# A nanobody against TesB-like acyl-CoA thioesterase 5

The target is TesB-like acyl-CoA thioesterase 5 from Geodermatophilaceae.

Target sequence: MQASFTRDGEFLVPSPVAASPWSDEMLNGHHMGGLIGWGVQHDGADPEFQLSRMTVDMVRAVPMVPLLVETRRTRDGRRLRAVDVSVRAGDIEVLRGSAVLLRRSEHPDSGPWTPEPWDVPAPESIEGGPTGPMTWEVRRINEWGAPGPGRVWLRETADFVAGEPLTPLLRASLMADFTNPLSNSGPDGLAFINTDVTMYLARDPRGEWIGLESAGHLGADGVAFGTTWMYDRDGLIGHCVAGALPDPRIRERMREERR

Starting nanobody, numbered sequentially along the chain: QVQLQESGGGLVQAGGSLRLSCAASGQTSSTDLMGWFRQAPGKEREFVALINWRRGSTYYADSVQGRFTISRDNAETTVYLQMNSLKPEDTAVYYCAAIRLDIDEGFPTYFYWGQGTQVTVSS

Computed backbone of the complex, before any changes:
């Protein structure tokens, strides 16, 4: 069975499929989001609480070595729970994140404005590309980097931890990182790396497919971010923001490829 | 830049012991972790042991816990792997690795690898 991680005692051991496209020695950003989401759900099952926000701080490379995931509740109230997640290589913290979970309750009738439903083709009607070595399938609704918002359907195709079924929370957490390439690419490709990703969810996704639509890129003087709306087959479920840092290595690769 | 040179591999009978050494030279002050990894023919490279270079804390794969010990010398130039109660399934090429976690300091790679040393455990 293909999985992104296997257990070895308390460790999560990354499989080669979890490696970054930039280096076999580093974890993919997709899987960094997954680790934070996995930590949140393993902090303690509570069906009355639903993930509201997850933030992943991606300011350090995460090595392809066994990792330890620990959590700490910074707030533990009746209606709101806040959880910090720390991922360590040995005793060195290499990844961190935070989450807010809210208790489900009766929704008020006061109804603020909500965006229109997403009117795009179903994922099954879009030709899938080769999966390649990645653990997720990409179906492009339109071409990205051209004027206008990019739109994709994404589906995780591997277990995250071997023998543990993918949960709705994990499916969303894994796909939040795609905000960067979708919202921060231009006509010549991606010139940024993300520094962090924050995801808000108004409900758990249903089914296997996560949709993203770019809501824009804004930046000046080397300080930037990109944003996406997140969908499932039943409509809008959330929003993501990725901080964007210019990356000279990506710029050099794009220049070499255009030769 | 860190250079690593392993030594101490060889042939040993099941139940025996072997001590691997890894001499580190160059810019070792930037190293965060040192470790041993191994690769048997036709298998993926797997983690064996890690040591925090500065603090000396140690971590082991379950398959070697209690049998193998990673350590370093006082000068922090050599890392050792003491392998006791060896089993045929420990047969592999053993690699030493130095791992640096801060890429923002202009270093182009996170891992520096030795060339490997063969350990063969006969039944």
């Amino acid at each position: 069975m293909q999985a992104s991680f296997t257990r070895d005692g308390e460790f999560l051991v990354p499989s080669p499929v979890a490696a970054s496209p930039w280096s076999d020695e580093m974890l993919n950003g997709h899987h960094m989001g997954g680790l934070i989401g996995w930590g949140v759900q393993h902090d303690g099952a509570d069906p009355e609480f639903q993930l509201s926000r997850m933030t992943v701080d991606m300011v350090r490379a995460v090595p392809m070595v066994p990792l330890l995931v620990e959590t700490r509740r910074t707030r533990d109230g009746r209606r709101l729970r806040a959880v910090d997640v720390s991922v360590r290589a040995g005793d060195i913290e290499v990844l961190r994140g935070s989450a807010v979970l809210l208790r489900r309750s009766e929704h008020p009738d006061s109804g603020p404005w909500t965006p229109e439903p997403w009117d795009v083709p179903a994922p099954e009607s879009i030709e899938g590309g080769p999966t390649g070595p990645m653990t997720w399938e990409v179906r492009r609704i339109n071409e990205w980097g051209a004027p206008g918002p990019g739109r994709v359907w994404l589906r995780e195709t591997a277990d995250f931890v071997a023998g543990e079924p993918l949960t709705p929370l994990l499916r969303a957490s894994l796909m939040a990182d795609f905000t960067n390439p979708l919202s921060n690419s231009g006509p010549d490709g991606l010139a940024f790396i993300n520094t962090d990703v924050t995801m808000y969810l108004a409900r758990d996704p249903r089914g296997e497919w996560i949709g993203l639509e770019s809501a824009g890129h804004l930046g000046a003087d080397g300080v930037a971010f990109g944003t996406t709306w997140m969908y499932d087959r039943d409509g809008l479920i959330g929003h993501c923001v990725a901080g964007a840092l210019p990356d000279p290595r990506i710029r050099e690769r794009m220049r070499e490829e255009r030769r | 830049q860190v250079q690593l040179q392993e030594s101490g591999g060889g042939l040993v009978q099941a139940g025996g012991s072997l001590r691997l050494s890894c001499a580190a030279s160059g810019q070792t002050s930037s190293t965060d972790l040192m470790g041993w990894f191994r690769q048997a023919p036709g298998k993926e490279r797997e983690f064996v042991a890690l040591i925090n270079w500065r603090r000396g804390s140690t971590y082991y794969a379950d398959s070697v816990q209690g049998r193998f010990t990673i350590s370093r010398d006082n000068a922090e130039t050599t890392v050792y792997l003491q392998m006791n109660s060896l089993k045929p399934e420990d047969t592999a090429v053993y690699y030493c690795a130095a791992i640096r976690l801060d890429i923002d300091e202009g270093f182009p790679t996170y891992f520096y690898w030795g060339q490997g040393t063969q350990v063969t455990v006969s039944s």

Every structure and outcome here is computed by a structure prediction model, and none is a laboratory measurement.

## Aromatic side chains in CDR3 and CDR2

What does F111L do? The binder's Phe111, in CDR3, rests against target Glu25, Pro63 and Val65, and its backbone hydrogen-bonds to Glu25.

Prediction: The replacement is computed to be neutral, so the parent sequence stays. Leucine keeps these contacts except Pro63, while binder Asp32, Phe37 and Phe47 gain packing elsewhere. An aromatic ring seems unnecessary here.

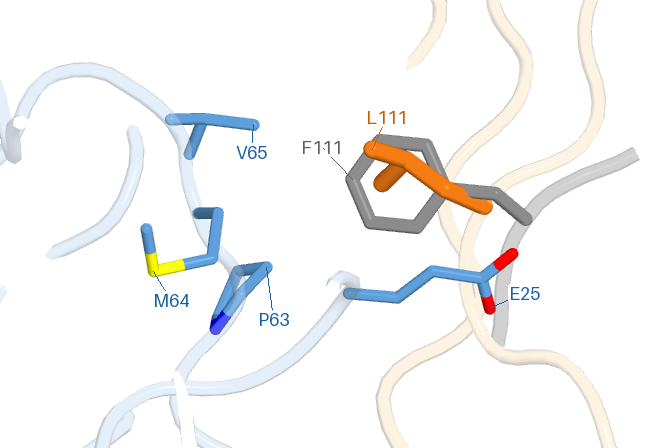
F111L beside target Glu25, Pro63, Met64 and Val65, with the old side chain gray, the new one orange and target residues blue. In every panel, a dashed line is a polar contact in that particular model; the text follows the consensus of the predictions, so the two can differ.

How does Y59F fare? In CDR2, Tyr59 lies against target Phe11, Gly90 and Asp91, and hydrogen-bonds to the Asp91 backbone.

Prediction: This variant is computed to be favorable and becomes the parent sequence. Phenylalanine keeps the packing without the hydrogen bond. That bond may not repay the cost of stripping water from the hydroxyl.

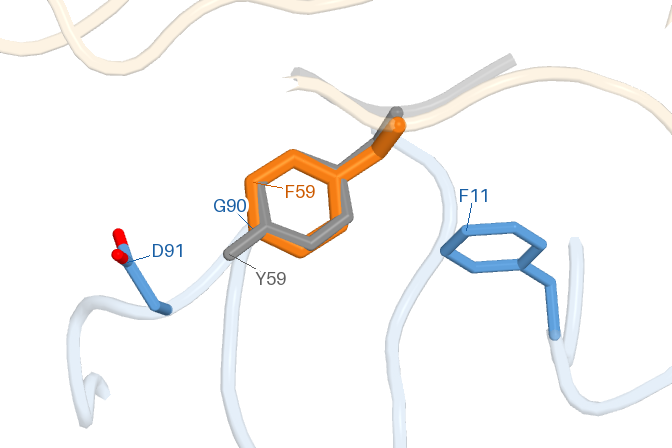
Y59F with target Phe11, Gly90 and Asp91.

What about F111Y, which adds a hydroxyl to the ring touching target Glu25, Pro63 and Val65?

Prediction: The change is computed to be strongly unfavorable and is dropped. Tyrosine hydrogen-bonds to the target's Met64 backbone but leaves Val65. Binder Tyr110 loses its backbone bond to target Glu25, while Trp113 gains a bond there. The hydroxyl probably fits this largely nonpolar spot poorly.

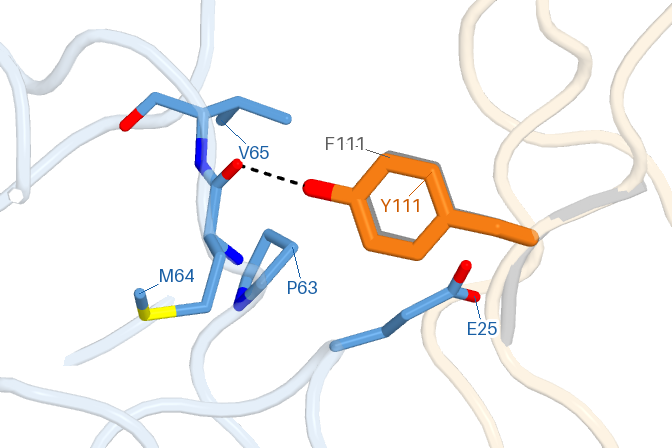
F111Y with target Glu25, Pro63, Met64 and Val65.

## CDR3 and its neighbors in CDR1 and CDR2

What follows from I103D, at a CDR3 isoleucine with no lasting target contact?

Prediction: Its computed effect is neutral, and Ile103 stays. The aspartate only grazes target Arg60, and binder Asp102 loses its salt bridge to that arginine. Binder Tyr110 also loses contacts, while Thr109 gains target Pro63. The added charge seems to rearrange the loop without benefit.

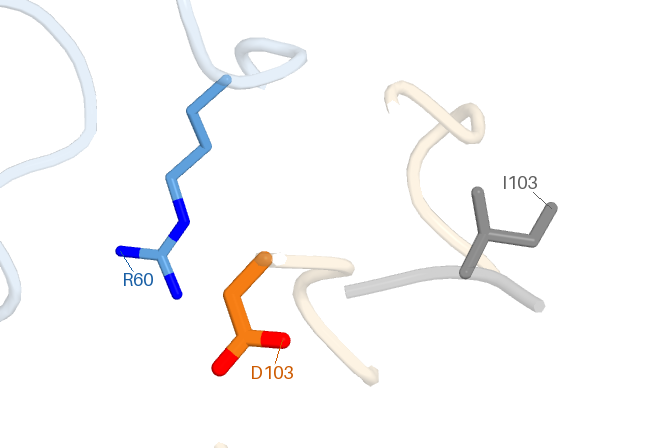
I103D near target Arg60, with the old binder laid onto the new pose.

How does D32S/L33V/S57N/I103L compare? In CDR1, Asp32 brushes target Ile92, and Leu33 sits against target Ala89 and Ile92. Binder Ser57 hydrogen-bonds to target Asp91, while Ile103 has no regular partner.

Prediction: The combination is computed to be strongly unfavorable and is discarded. The model cannot place this binder reliably. Shortening Leu33 could weaken a hydrophobic contact, but no replacement can be singled out.

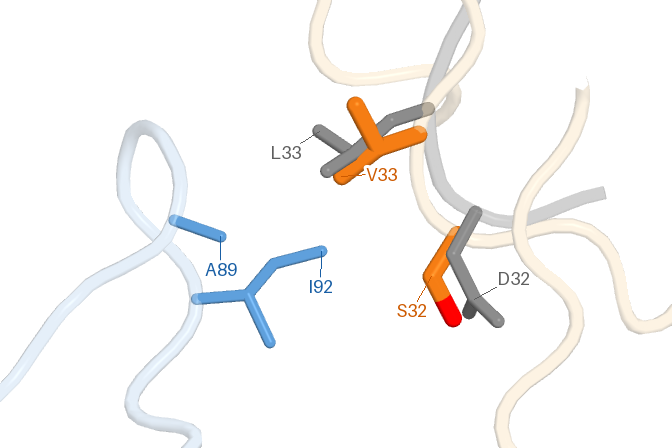
L33V and D32S with target Ala89 and Ile92.

What happens with S57R/I103F/Y110N/F111T? Binder Ser57 bonds to target Asp91, and Ile103 is free. Tyr110 covers target Glu25, Met26 and Ala61, Phe111 covers Glu25, Pro63 and Val65, and both bond to Glu25 through their backbones.

Prediction: Together they are computed to be unfavorable, leaving the parent sequence unchanged. Arg57 touches target Asp91 without a salt bridge, and Phe103 reaches target Val59 and Arg60, but binder Asp102 loses its bridge. Asn110 hardly reaches Glu25, and Thr111 keeps only the backbone bond. Lost aromatic packing may outweigh the gains.

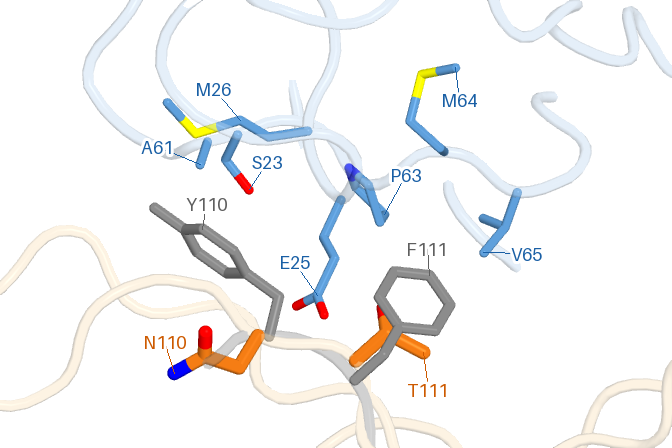
F111T and Y110N with target residues including Glu25, Met26, Ala61, Pro63 and Val65.

## The CDR3 stretch facing target Glu25

What does P108R change, given that the binder's Pro108 makes no consistent target contact?

Prediction: Arginine is computed to be favorable and joins the parent sequence. It only skims target Ser23, Met26 and Ala61, but the loop shifts. Binder Gly106 forms a backbone-to-backbone hydrogen bond with target Ala61, and Phe107 reaches target Ile193 and Leu245, while Leu101 and Tyr110 give up some contacts. Removing proline's constraint may matter more than adding charge.

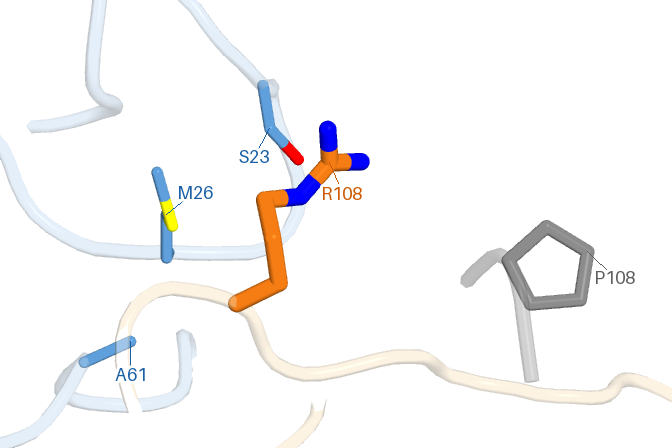
P108R near target Ser23, Met26 and Ala61, with the old binder laid onto the new pose.

How does F111Y behave in this parent sequence? Phe111 now touches target Glu25, Pro63, Met64 and Val65, with its backbone still bonded to Glu25.

Prediction: Once more the computed result is strongly unfavorable, and Phe111 stays. Tyrosine retains all these contacts and bonds to the Met64 backbone, while binder Thr109 trades target Met26 for a bond to Glu25. The contacts do not explain the penalty, though burying the hydroxyl may be costly.

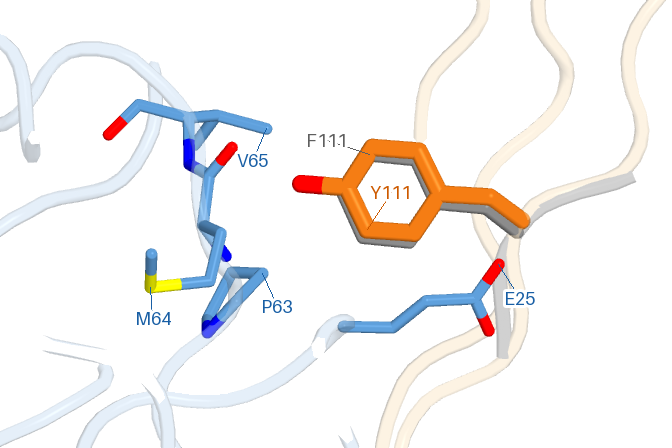
F111Y in the Arg108 background, with target Glu25, Pro63, Met64 and Val65.

What comes of S57A/F107R/T109A/F111L? Binder Ser57 bonds to target Asp91, and Phe107 lies on target Ile193 and Leu245. Thr109 meets target Met26, Ala61 and Pro63, while Phe111 spans Glu25 and Pro63 through Val65.

Prediction: The set is computed to be favorable, and all of it is carried forward. Ala57 gives up the hydrogen bond, Arg107 lies along target Ile193 and Pro248, Ala109 keeps Pro63, and Leu111 keeps Glu25 and Val65. Binder Ile99 gains target Pro63 and Val65, and framework Phe37 gains Pro66. Smaller side chains may let these surfaces settle together, but the credit cannot be divided.

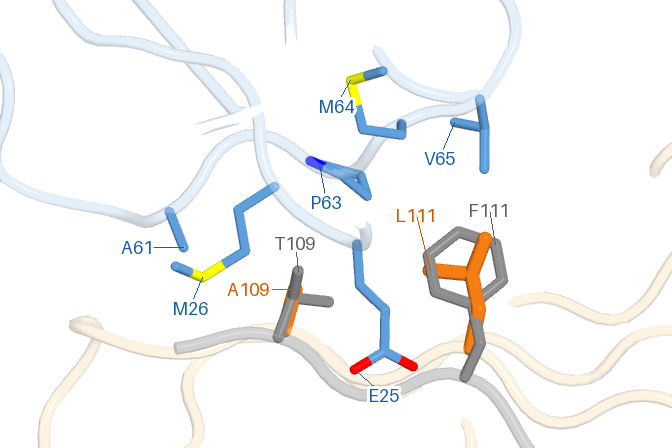
F111L and T109A with target Glu25, Met26, Ala61, Pro63, Met64 and Val65.

## Around target Asp91 and Ile92

What is the effect of R55Y, where the binder's CDR2 arginine forms a salt bridge with target Asp91?

Prediction: Tyrosine is computed to make little difference, and Arg55 is retained. The bridge disappears with no stable contact in its place. It may contribute little because water competes for both charges.

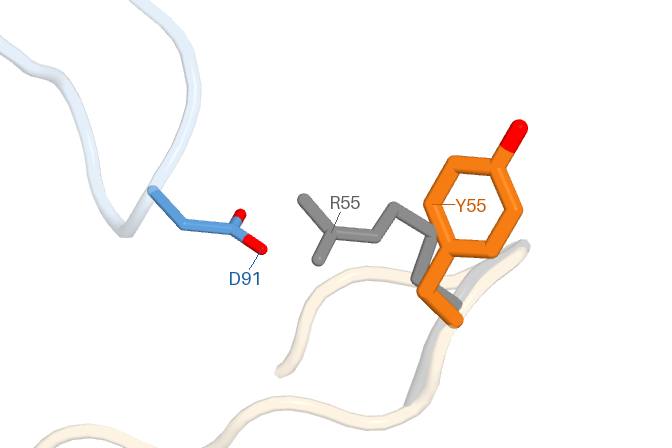
R55Y with target Asp91.

Where does T31I/A57S/F59Y/L111F lead? Binder Thr31 has no persistent contact, and Ala57 grazes target Asp91. Phe59 nestles against target Phe11, Leu68, Gly90 and Asp91, while Leu111 meets Glu25 and Val65.

Prediction: This variant is computed to be unfavorable and is set aside. Ile31 finds no partner, Ser57 and Tyr59 regain their bonds to Asp91, and Phe111 regains Pro63. Binder Phe37 and Ile99, however, lose their target packing. The restored bonds seem not to compensate, consistent with the earlier Y59F result.

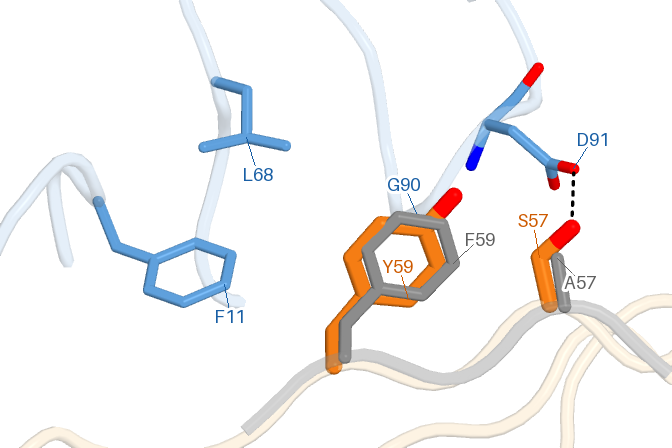
F59Y and A57S with target Phe11, Leu68, Gly90 and Asp91.

How about L50I/A57S/L101I/D102F? Binder Leu50 and Ala57 lightly touch target Gly90 and Asp91, respectively. Leu101 rests on target Pro63 and Ile92, and Asp102 pairs with Arg60.

Prediction: The computed outcome is unfavorable, so the parent sequence stands. Ile50 reaches target Pro66, Ser57 bonds to Asp91, Ile101 adds Val94, and Phe102 lies against Arg60 and Ile92. The salt bridge is gone, and binder Arg107 leaves target Ile193 and Pro248. Those losses may outweigh the added packing.

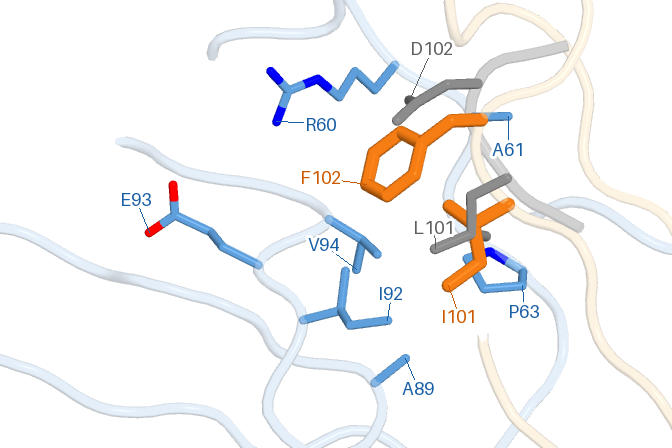
L101I and D102F with target residues including Arg60, Pro63, Ile92 and Val94.

What does N52E do to a CDR2 position that touches and hydrogen-bonds to target Asp91?

Prediction: On its own, this replacement is computed to be strongly unfavorable, and Asn52 stays. Glutamate leaves Asp91 for target Ile92, which binder Leu33 stops touching. Other gains in packing do not compensate. The likely problem is exchanging a hydrogen-bond donor for a negative charge near an aspartate.

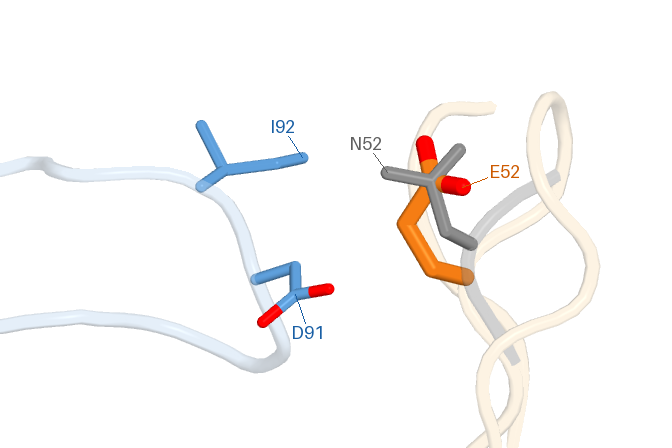
N52E with target Asp91 and Ile92.

## The CDR3 tip and the other loops

How does D32E/L33P/F59D/R108G turn out? Binder Asp32 skims target Ile92, Leu33 contacts Ala89 and Ile92, and Phe59 covers Phe11, Leu68, Gly90 and Asp91. Arg108 now bridges to target Glu25 and touches Met26, close to the like-charged Arg249.

Prediction: These replacements are computed to be strongly unfavorable and are not kept. No trustworthy binding geometry emerges. Plausible causes include proline distorting CDR1 and Asp59 bringing charge to a hydrophobic patch beside target Asp91.

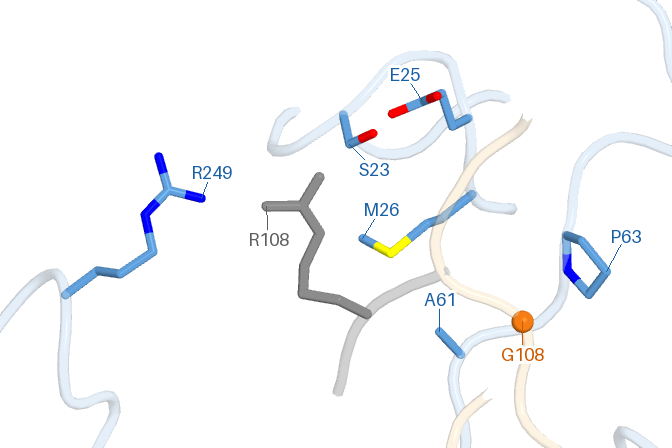
R108G near target Glu25, Met26 and Arg249, with the variant laid onto the earlier design's pose.

What about R108Y, replacing the arginine that pairs with target Glu25 and lies by Met26 and Arg249?

Prediction: Neutral is the computed verdict, and Arg108 remains. Tyrosine keeps only Met26, and binder Arg107 loses target Pro248. Losing the attraction to Glu25 may be offset by relieving repulsion from Arg249.

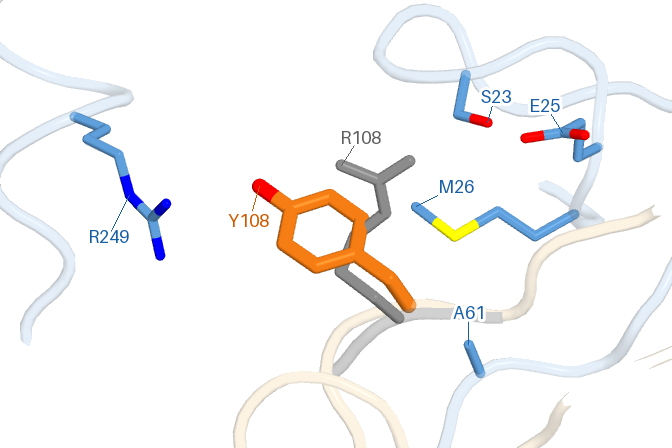
R108Y with target Ser23, Glu25, Met26, Ala61 and Arg249.

What results from L50R/F59T/G106D/L111I? Binder Leu50 brushes target Gly90, and Phe59 occupies the patch around target Phe11 and Leu68. Gly106 bonds backbone to backbone with target Ala61, while Leu111 contacts Glu25 and Val65.

Prediction: The variant is computed to be strongly unfavorable and is left behind. Its placement is too uncertain for contacts to be read. Losing the Phe59 ring or glycine's backbone freedom could contribute, though neither is isolated.

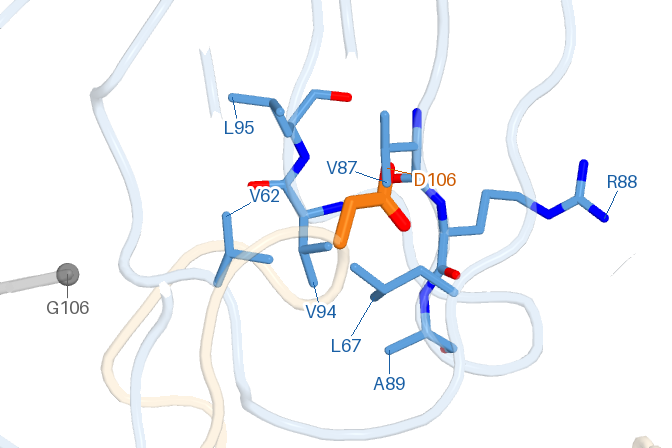
G106D with target residues including Val62, Leu67, Ala89 and Val94, the variant laid onto the earlier design's pose.

What does R107G do, removing the binder side chain that lies along target Ile193 and Pro248?

Prediction: Glycine is computed to be unfavorable, so Arg107 is kept. Gly107 only brushes target Met26 and Ala61. Binder Asp102 loses its salt bridge, Gly106 its backbone bond, and Arg108 its Met26 contact. A large side chain here probably steadies the loop.

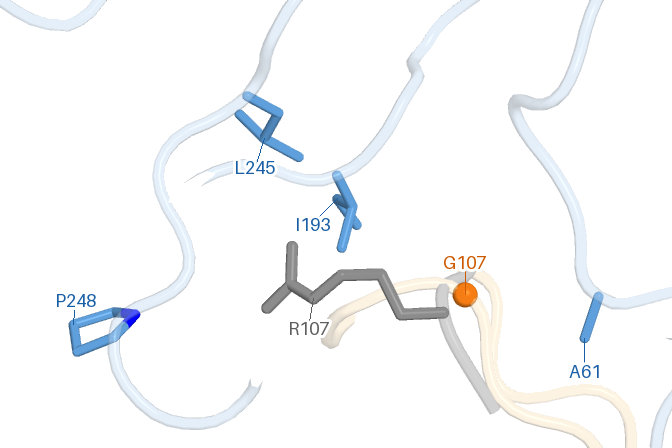
R107G with target Ala61, Ile193, Leu245 and Pro248.

## The whole interface

The best design carries S57A/Y59F/F107R/P108R/T109A/F111L. It is computed to be far more favorable than the start, with a confidently modelled interface.

Final sequence: QVQLQESGGGLVQAGGSLRLSCAASGQTSSTDLMGWFRQAPGKEREFVALINWRRGATFYADSVQGRFTISRDNAETTVYLQMNSLKPEDTAVYYCAAIRLDIDEGRRAYLYWGQGTQVTVSS

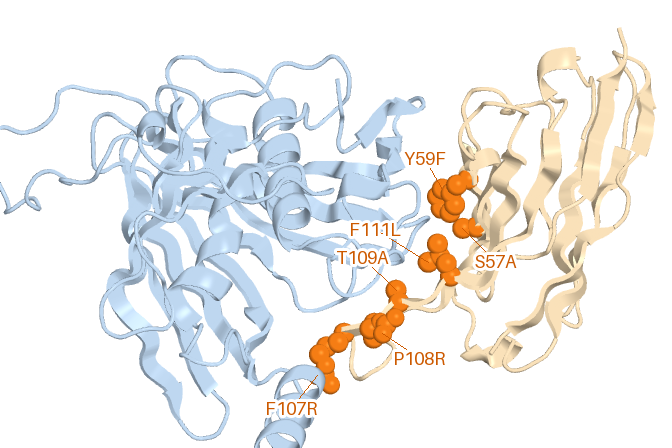
The final complex, with the target pale blue, the binder pale orange and side chains that differ from the start as orange spheres.

The predictions favor nonpolar coverage of the target's hydrophobic patches. Binder Phe59 covers target Phe11 and Leu68, Leu33 and Leu101 meet Ile92, and Ile99, Ala109, Leu111 and framework Phe37 and Phe47 line the stretch from Pro63 to Pro66. Position 111 accepts leucine or phenylalanine.

Among polar contacts, they favor neutral Asn52 bonded to target Asp91. The best design also retains backbone bonds from Gly106 to target Ala61 and from Leu111 to Glu25. In CDR3, a large residue at 107 reaching target Ile193 is favored, as is arginine over proline at 108, where tyrosine does about equally well. The salt bridges from binder positions 55 and 108 appear replaceable, and the one from Asp102 may be too.

The predictions disfavor tyrosine at 59 or 111, glutamate at 52 and glycine at 107. An extra hydrogen bond alone is no reason to expect tighter binding to this target.